Q: The target is the putative snRNP Sm-like protein from Archaea: MPPRPLDVLNRSLKSPVIVRLKGGREFRGTLDGYDIHMNLVLLDAEEIQNGEVVRKVGSVVIRGDTVVFVSPAPGGE

The starting antibody Fv is: VH: EVQLQQSGPELVKPGASVKISCKASGYTGRYIIINWVKQSPEKSLEWIGEMLLNFEFPTYNQNFKAKATLTVDQSSSTAYMQLKSLTSEDSAVYYCARNPDREGLLGLPGMDVWGTGTTVTVSS VL: DIQMTQSPASLSASVGATVTITCRTSENVDDGLAWYQQRQGKSPQLLVYAADNLEDGVPSRFSGSGSGTQYSLKINSLQSEDVARYYCQHSEDYPYTFGGGTQLEIK

The two are predicted to dock like this:
């Protein structure tokens, strides 16, 4: 059975992800919610630059039209 | 059972503003998306926008961006819509409606629970 | 904005008949289409979501079908309580838009 369009995001629920935004900013956090527009809720989110945390953001919602990709990340904190 | 309770009817003068409330109760999910919909005799149903209440995260129909402002009181799970610079074209029934959620989905397609509507009448 | 064209604008049929209401979209909405029933003086009620998924509690005589830019709501074994106005609505992209509605009456 082929995966449905949002199945990849569904499999990442409650798990750490990296989200890349237009303009190059990246965030790491626990994916706690999403919708068909790729609006994303991250918990315990942190901004990442050059592989390092540069700021702690906490709970955040990201507008889907700013998202370039979402990928799994190694275990969260 | 999920319920959306809207504020009562409004009779207002042209040029005034009105603020309509939509209180959400009876949730079993974690995320609450409230849509606002205008029903007028001339244009039937029009989507105004949506609000993710948990983060005060609105998305607007561009056609209503100058007319409507969506806000929320998170502590009472109440969404608000303010309509400004009212004209006779703003006379309508305004509904709030939610998308259902399922664990991890902020809103499934389709508005499964609707408020009873708030009639706004702009006097001439 | 995605234009939603419903047809017919009104229809009349006998109890027990099968009726079909159609919704054509100006762009592919990729099954992101819902159908609503609104009885006179009442709020809309969801019948079908994601083109062909029947909402819980809706009688099985209702069904949705279609894909791409062409969608249908079918009512089998029409009942007198089905007198209402029916709307389609897409949720493929912002803004969401509704069809103009179809008034259903019993002969």

A: All structures and binding effects here are predictions from modelled interfaces, not measurements.

Q: Numbering each chain sequentially, what does heavy L105H + light D93E do?

A: This mutant is favored by the calculation and becomes the incumbent. In CDR-H3, heavy L105 rests against target Y34, and histidine keeps that packing while adding a hydrogen bond. Light 93, in CDR-L3, only grazes target H37 with either acid, and heavy Y31 loses its packing with target D32. The new bond may explain the gain, but the substitutions are not separated.

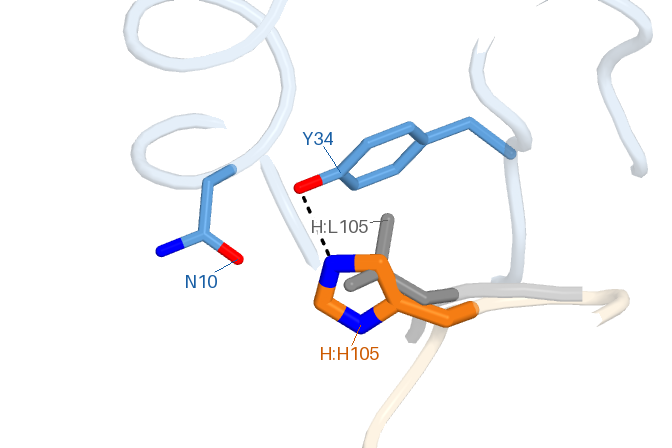
Heavy L105H beside target N10 and Y34, with the old side chain gray, the new one orange and target residues blue. Only one of the repeated predictions is pictured each time, with dashes for its possible hydrogen bonds; the text follows the consensus of the predictions, so the two can differ.

Q: What about heavy L52V + light E92P?

A: The calculation strongly disfavors it, so the incumbent stays. Heavy L52 in CDR-H2 only brushes target V61, as light E92 does target I36 and H37, yet the mutant cannot be placed reliably. Such faint contacts do not explain this, though proline might distort CDR-L3.

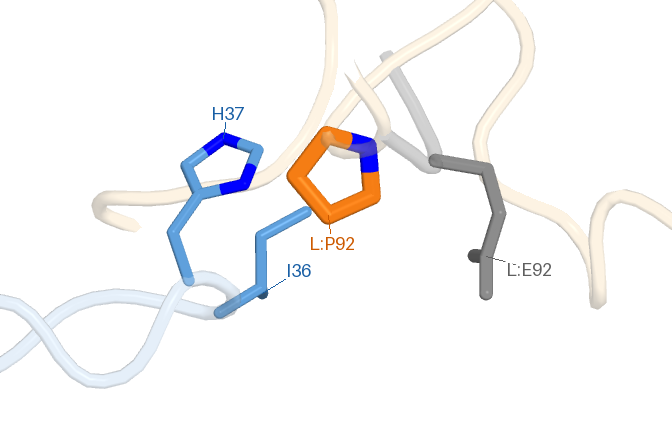
Light E92P, overlaid on the incumbent's pose, near target I36 and H37.

Q: How does heavy F57V + heavy G104I fare?

A: It is heavily disfavored. In the incumbent, heavy F57 in CDR-H2 lies against target N39, V61 and R63, while heavy G104 forms a backbone-to-backbone hydrogen bond with target Y34. The mutant has no dependable binding geometry. Valine may be too small to replace the ring, and isoleucine may crowd the backbone pairing.

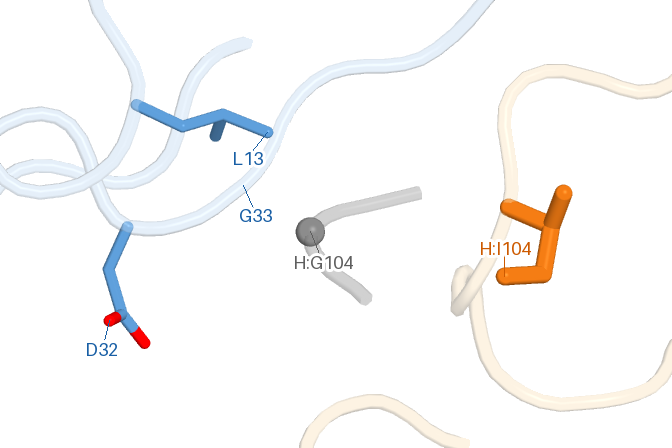
Heavy G104I, overlaid on the incumbent's pose, with target L13, D32 and G33.

Q: And heavy R30K alone?

A: The calculation favors it, and the lysine is carried forward. This CDR-H1 arginine forms a salt bridge with target D32 in the starting design but has no stable contact in the incumbent. Lysine recovers the bridge, despite lying near the like-charged target K14. Since the charge is unchanged, the shorter side chain probably just fits better.

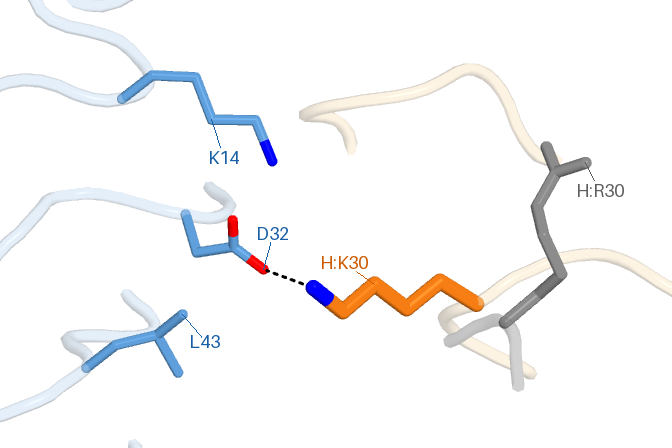
Heavy R30K with target K14, D32 and L43.

Q: What happens with heavy Y31R + heavy F55L + light Y94R?

A: That combination is disfavored by a wide margin. Beforehand, heavy Y31 hydrogen-bonds to target D32 and leans on target V41, and heavy F55 covers target V41, S59, V60 and V61. Light Y94 sits against target H37 and hydrogen-bonds to target N39. Afterwards, no convincing complex emerges. Lost aromatic packing is a plausible cause, but no single substitution can be blamed.

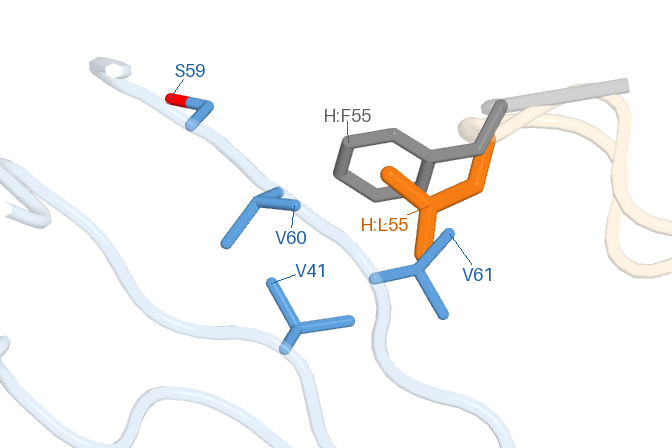
Heavy F55L, overlaid on the incumbent's pose, with target V41, S59, V60 and V61.

Q: What does heavy H105D give?

A: A mutant strongly disfavored by the calculation. In the incumbent, heavy H105 still packs against target Y34, although its earlier hydrogen bond is absent. With aspartate, the placement becomes uncertain. Both leucine and histidine can lie against that tyrosine, so a short, charged side chain probably offers too little surface and is costly to bury.

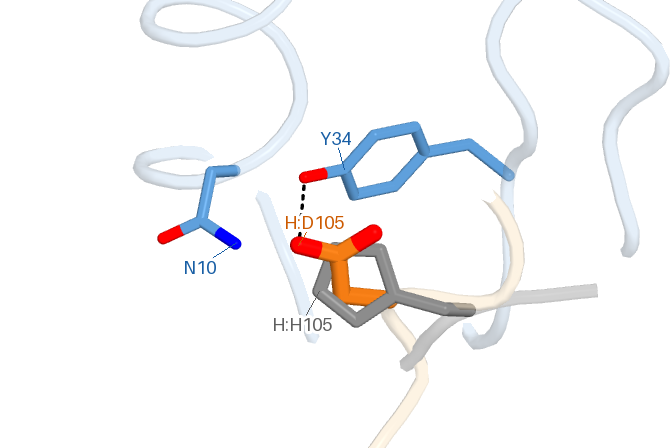
Heavy H105D near target N10 and Y34.

Q: How about heavy I33V + heavy N54Q + light E92Y?

A: This one is favored, and all three substitutions join the incumbent. Heavy 33 in CDR-H1 and heavy 54 in CDR-H2 have no persistent target contact before or after. Light Y92 skims target I36 and H37, much as the glutamate does. The contacts do not account for the gain, which might reflect loop shape or the removal of a charge.

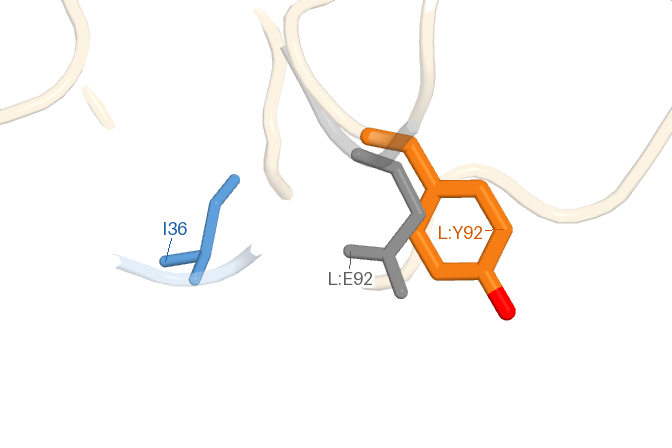
Light E92Y beside target I36.

Q: Where does heavy F55W + heavy L106W + light Y92N land?

A: The calculation rates it about level, and the incumbent stands. Heavy W55 keeps target V41 and S59 but gives up target V60 and V61. Heavy W106 retains leucine's packing across target G33, Y34, D35, N39, L40 and V41, along with its backbone bond to target Y34, and adds a hydrogen bond to target D35. Light N92 grazes only target H37.

Elsewhere, heavy Y31 gains packing with target G33, while heavy E103 loses its packing and salt bridge with target K14. The gains and losses may cancel.

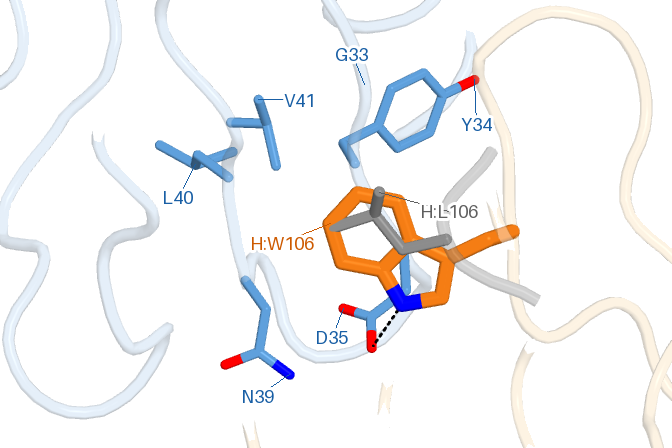
Heavy L106W among target G33, Y34, D35, N39, L40 and V41.

Q: What is the effect of heavy F57L by itself?

A: It is sharply disfavored by the calculation. Leucine still reaches target V61 and R63 but loses phenylalanine's contact with target N39. Hydrophobic character alone seems insufficient here: the site probably needs the reach and flat face of the ring, which also fits the earlier mutant containing heavy F57V.

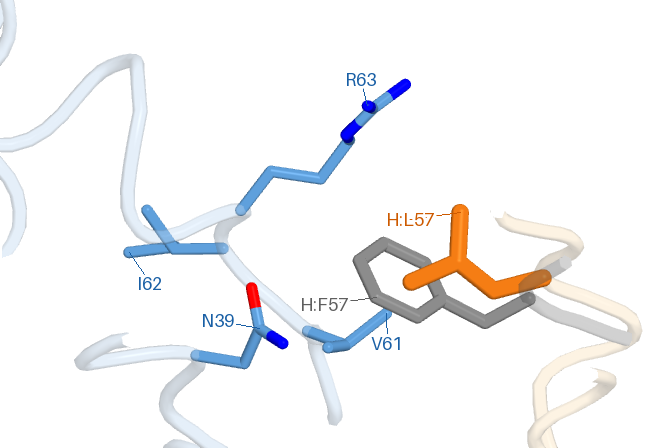
Heavy F57L with target N39, V61, I62 and R63.

Q: And heavy P58T + heavy P100R?

A: The calculation favors the pair, making this the incumbent. Heavy 58 in CDR-H2 bonds to target R63 through its backbone with either residue, and heavy 100 in CDR-H3 has no lasting target contact either way. Elsewhere, heavy P109 now packs against target I36, while heavy E103 stops packing against target K14. Replacing the rigid prolines may let the loops settle differently, though either substitution could be responsible.

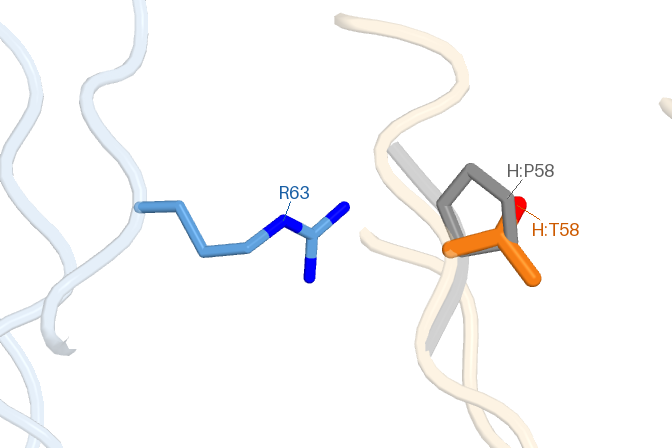
Heavy P58T beside target R63.

Q: How does heavy L52Y + heavy E103D + light Y96I compare?

A: It is strongly disfavored. In the incumbent, heavy L52 lightly touches target V41 and V61, and heavy E103 just reaches target K14. Light Y96 in CDR-L3 both packs against and hydrogen-bonds to target H37. The mutant has no trustworthy pose. Isoleucine's side chain cannot supply that bond, and tyrosine might crowd heavy 52, but the cause is unresolved.

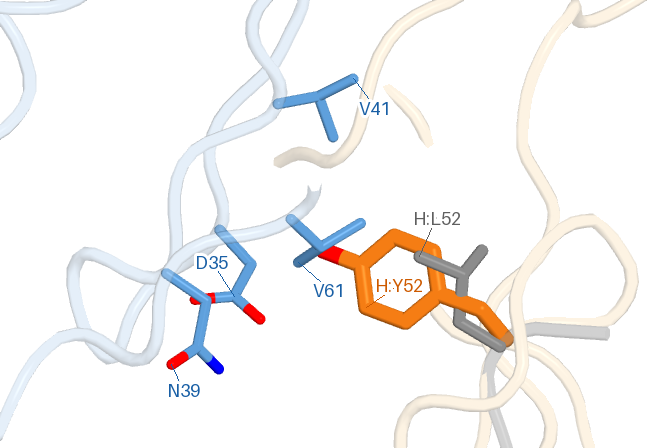
Heavy L52Y near target D35, N39, V41 and V61.

Q: What comes of heavy L106F + light Y94F?

A: The calculation disfavors it heavily. Heavy F106 keeps the backbone bond to target Y34 and most of leucine's packing, but loses target L40. Light F94 stays against target H37 but, lacking the hydroxyl, no longer bonds to target N39. Either loss could matter, even though both substitutions look conservative.

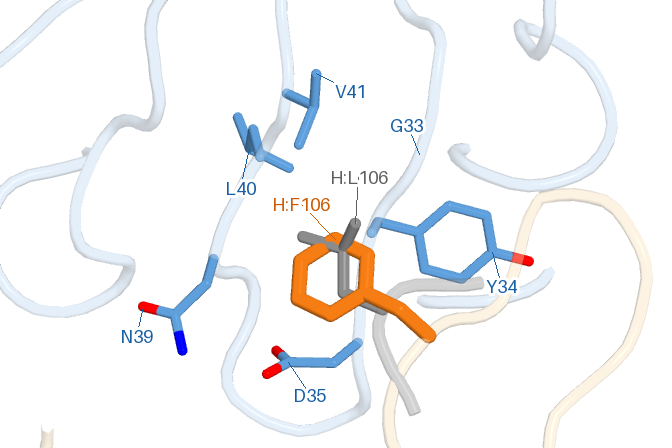
Heavy L106F among target G33, Y34, D35, N39, L40 and V41.

Q: What about light Y94H on its own?

A: It too is disfavored by a large margin. Histidine keeps the packing with target H37 and even hydrogen-bonds to it, but the bond to target N39 disappears. Phenylalanine loses the same bond, which suggests that tyrosine's reach to target N39 matters and that a bond to a neighbor does not replace it.

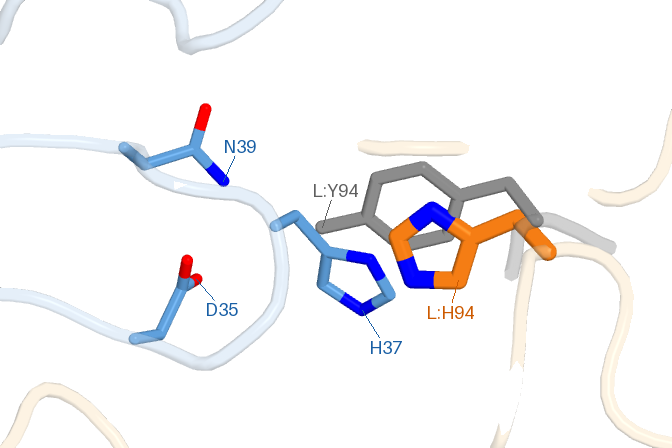
Light Y94H with target D35, H37 and N39.

Q: How does heavy F55L + heavy T59D do?

A: The calculation strongly disfavors this CDR-H2 pair. In the incumbent, heavy F55 spans target V41, S59, V60 and V61, and heavy T59 hydrogen-bonds to target R63. An aspartate might be expected to pair with that arginine, but the mutant yields no reliable arrangement. Both mutants containing heavy F55L fare badly, which casts suspicion on losing the ring without isolating its effect.

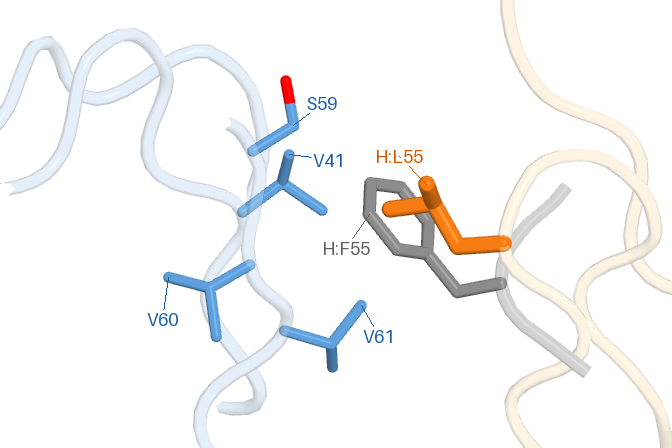
Heavy F55L with target V41, S59, V60 and V61.

Q: And heavy G104F + heavy H105F + light Y94N?

A: This mutant is greatly disfavored as well. The incumbent holds target Y34 through the backbone of heavy G104 and the side chain of heavy H105, while light Y94 engages target H37 and N39. The mutant's position on the target is poorly defined. Added bulk may obstruct CDR-H3, and asparagine is probably too short to stand in for tyrosine.

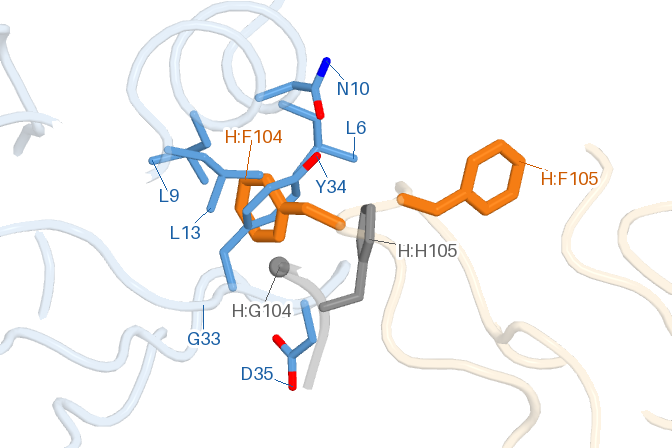
Heavy G104F + heavy H105F, overlaid on the incumbent's pose, with target L6, L9, N10, L13, G33, Y34 and D35.

Q: Which design comes out best overall?

A: The one carrying heavy R30K + I33V + N54Q + P58T + P100R + L105H and light E92Y + D93E. It is strongly favored by the calculation over the start, and its interface is predicted with confidence. Its sequence is: VH: EVQLQQSGPELVKPGASVKISCKASGYTGKYIVINWVKQSPEKSLEWIGEMLLQFEFTTYNQNFKAKATLTVDQSSSTAYMQLKSLTSEDSAVYYCARNRDREGHLGLPGMDVWGTGTTVTVSS VL: DIQMTQSPASLSASVGATVTITCRTSENVDDGLAWYQQRQGKSPQLLVYAADNLEDGVPSRFSGSGSGTQYSLKINSLQSEDVARYYCQHSYEYPYTFGGGTQLEIK

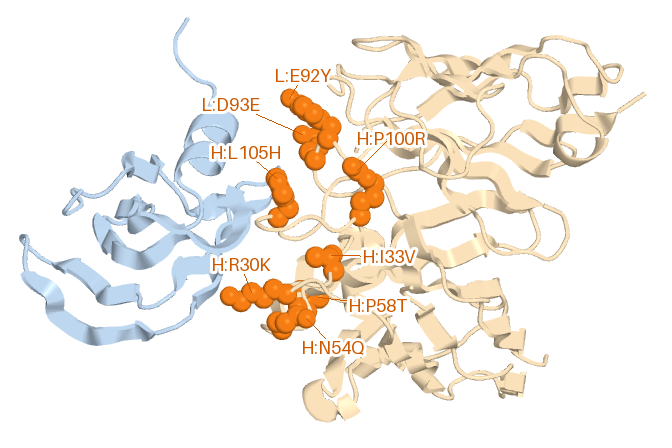
The whole final complex, with the target pale blue, the binder pale orange and side chains that differ from the start as orange spheres.

Q: What does this target want from a binder?

A: The predictions favor a CDR-H3 that pairs with the backbone of target Y34 through heavy G104 and L106. That points to glycine at heavy 104, a side chain such as histidine that packs against the tyrosine at heavy 105, and leucine covering the neighboring strands at heavy 106. Tryptophan there appears tolerated in one combination.

Around this core, they favor aromatic rings: heavy F55 and F57 over the patch around target V61, heavy Y31 at target D32 and V41, and light Y94 and Y96 bonding to target N39 and H37, respectively. Lysine at heavy 30 pairs with target D32, while the backbone of heavy 58 and the threonine at heavy 59 hold target R63.

The clearest things to avoid, each disfavored on its own, are aspartate at heavy 105, leucine at heavy 57 and histidine at light 94. Bulk at heavy 104 and leucine at heavy 55 look risky, though they appear only in combinations. Predicted binding improves in mutants that adjust the surroundings while preserving the aromatic contacts and the backbone pairing.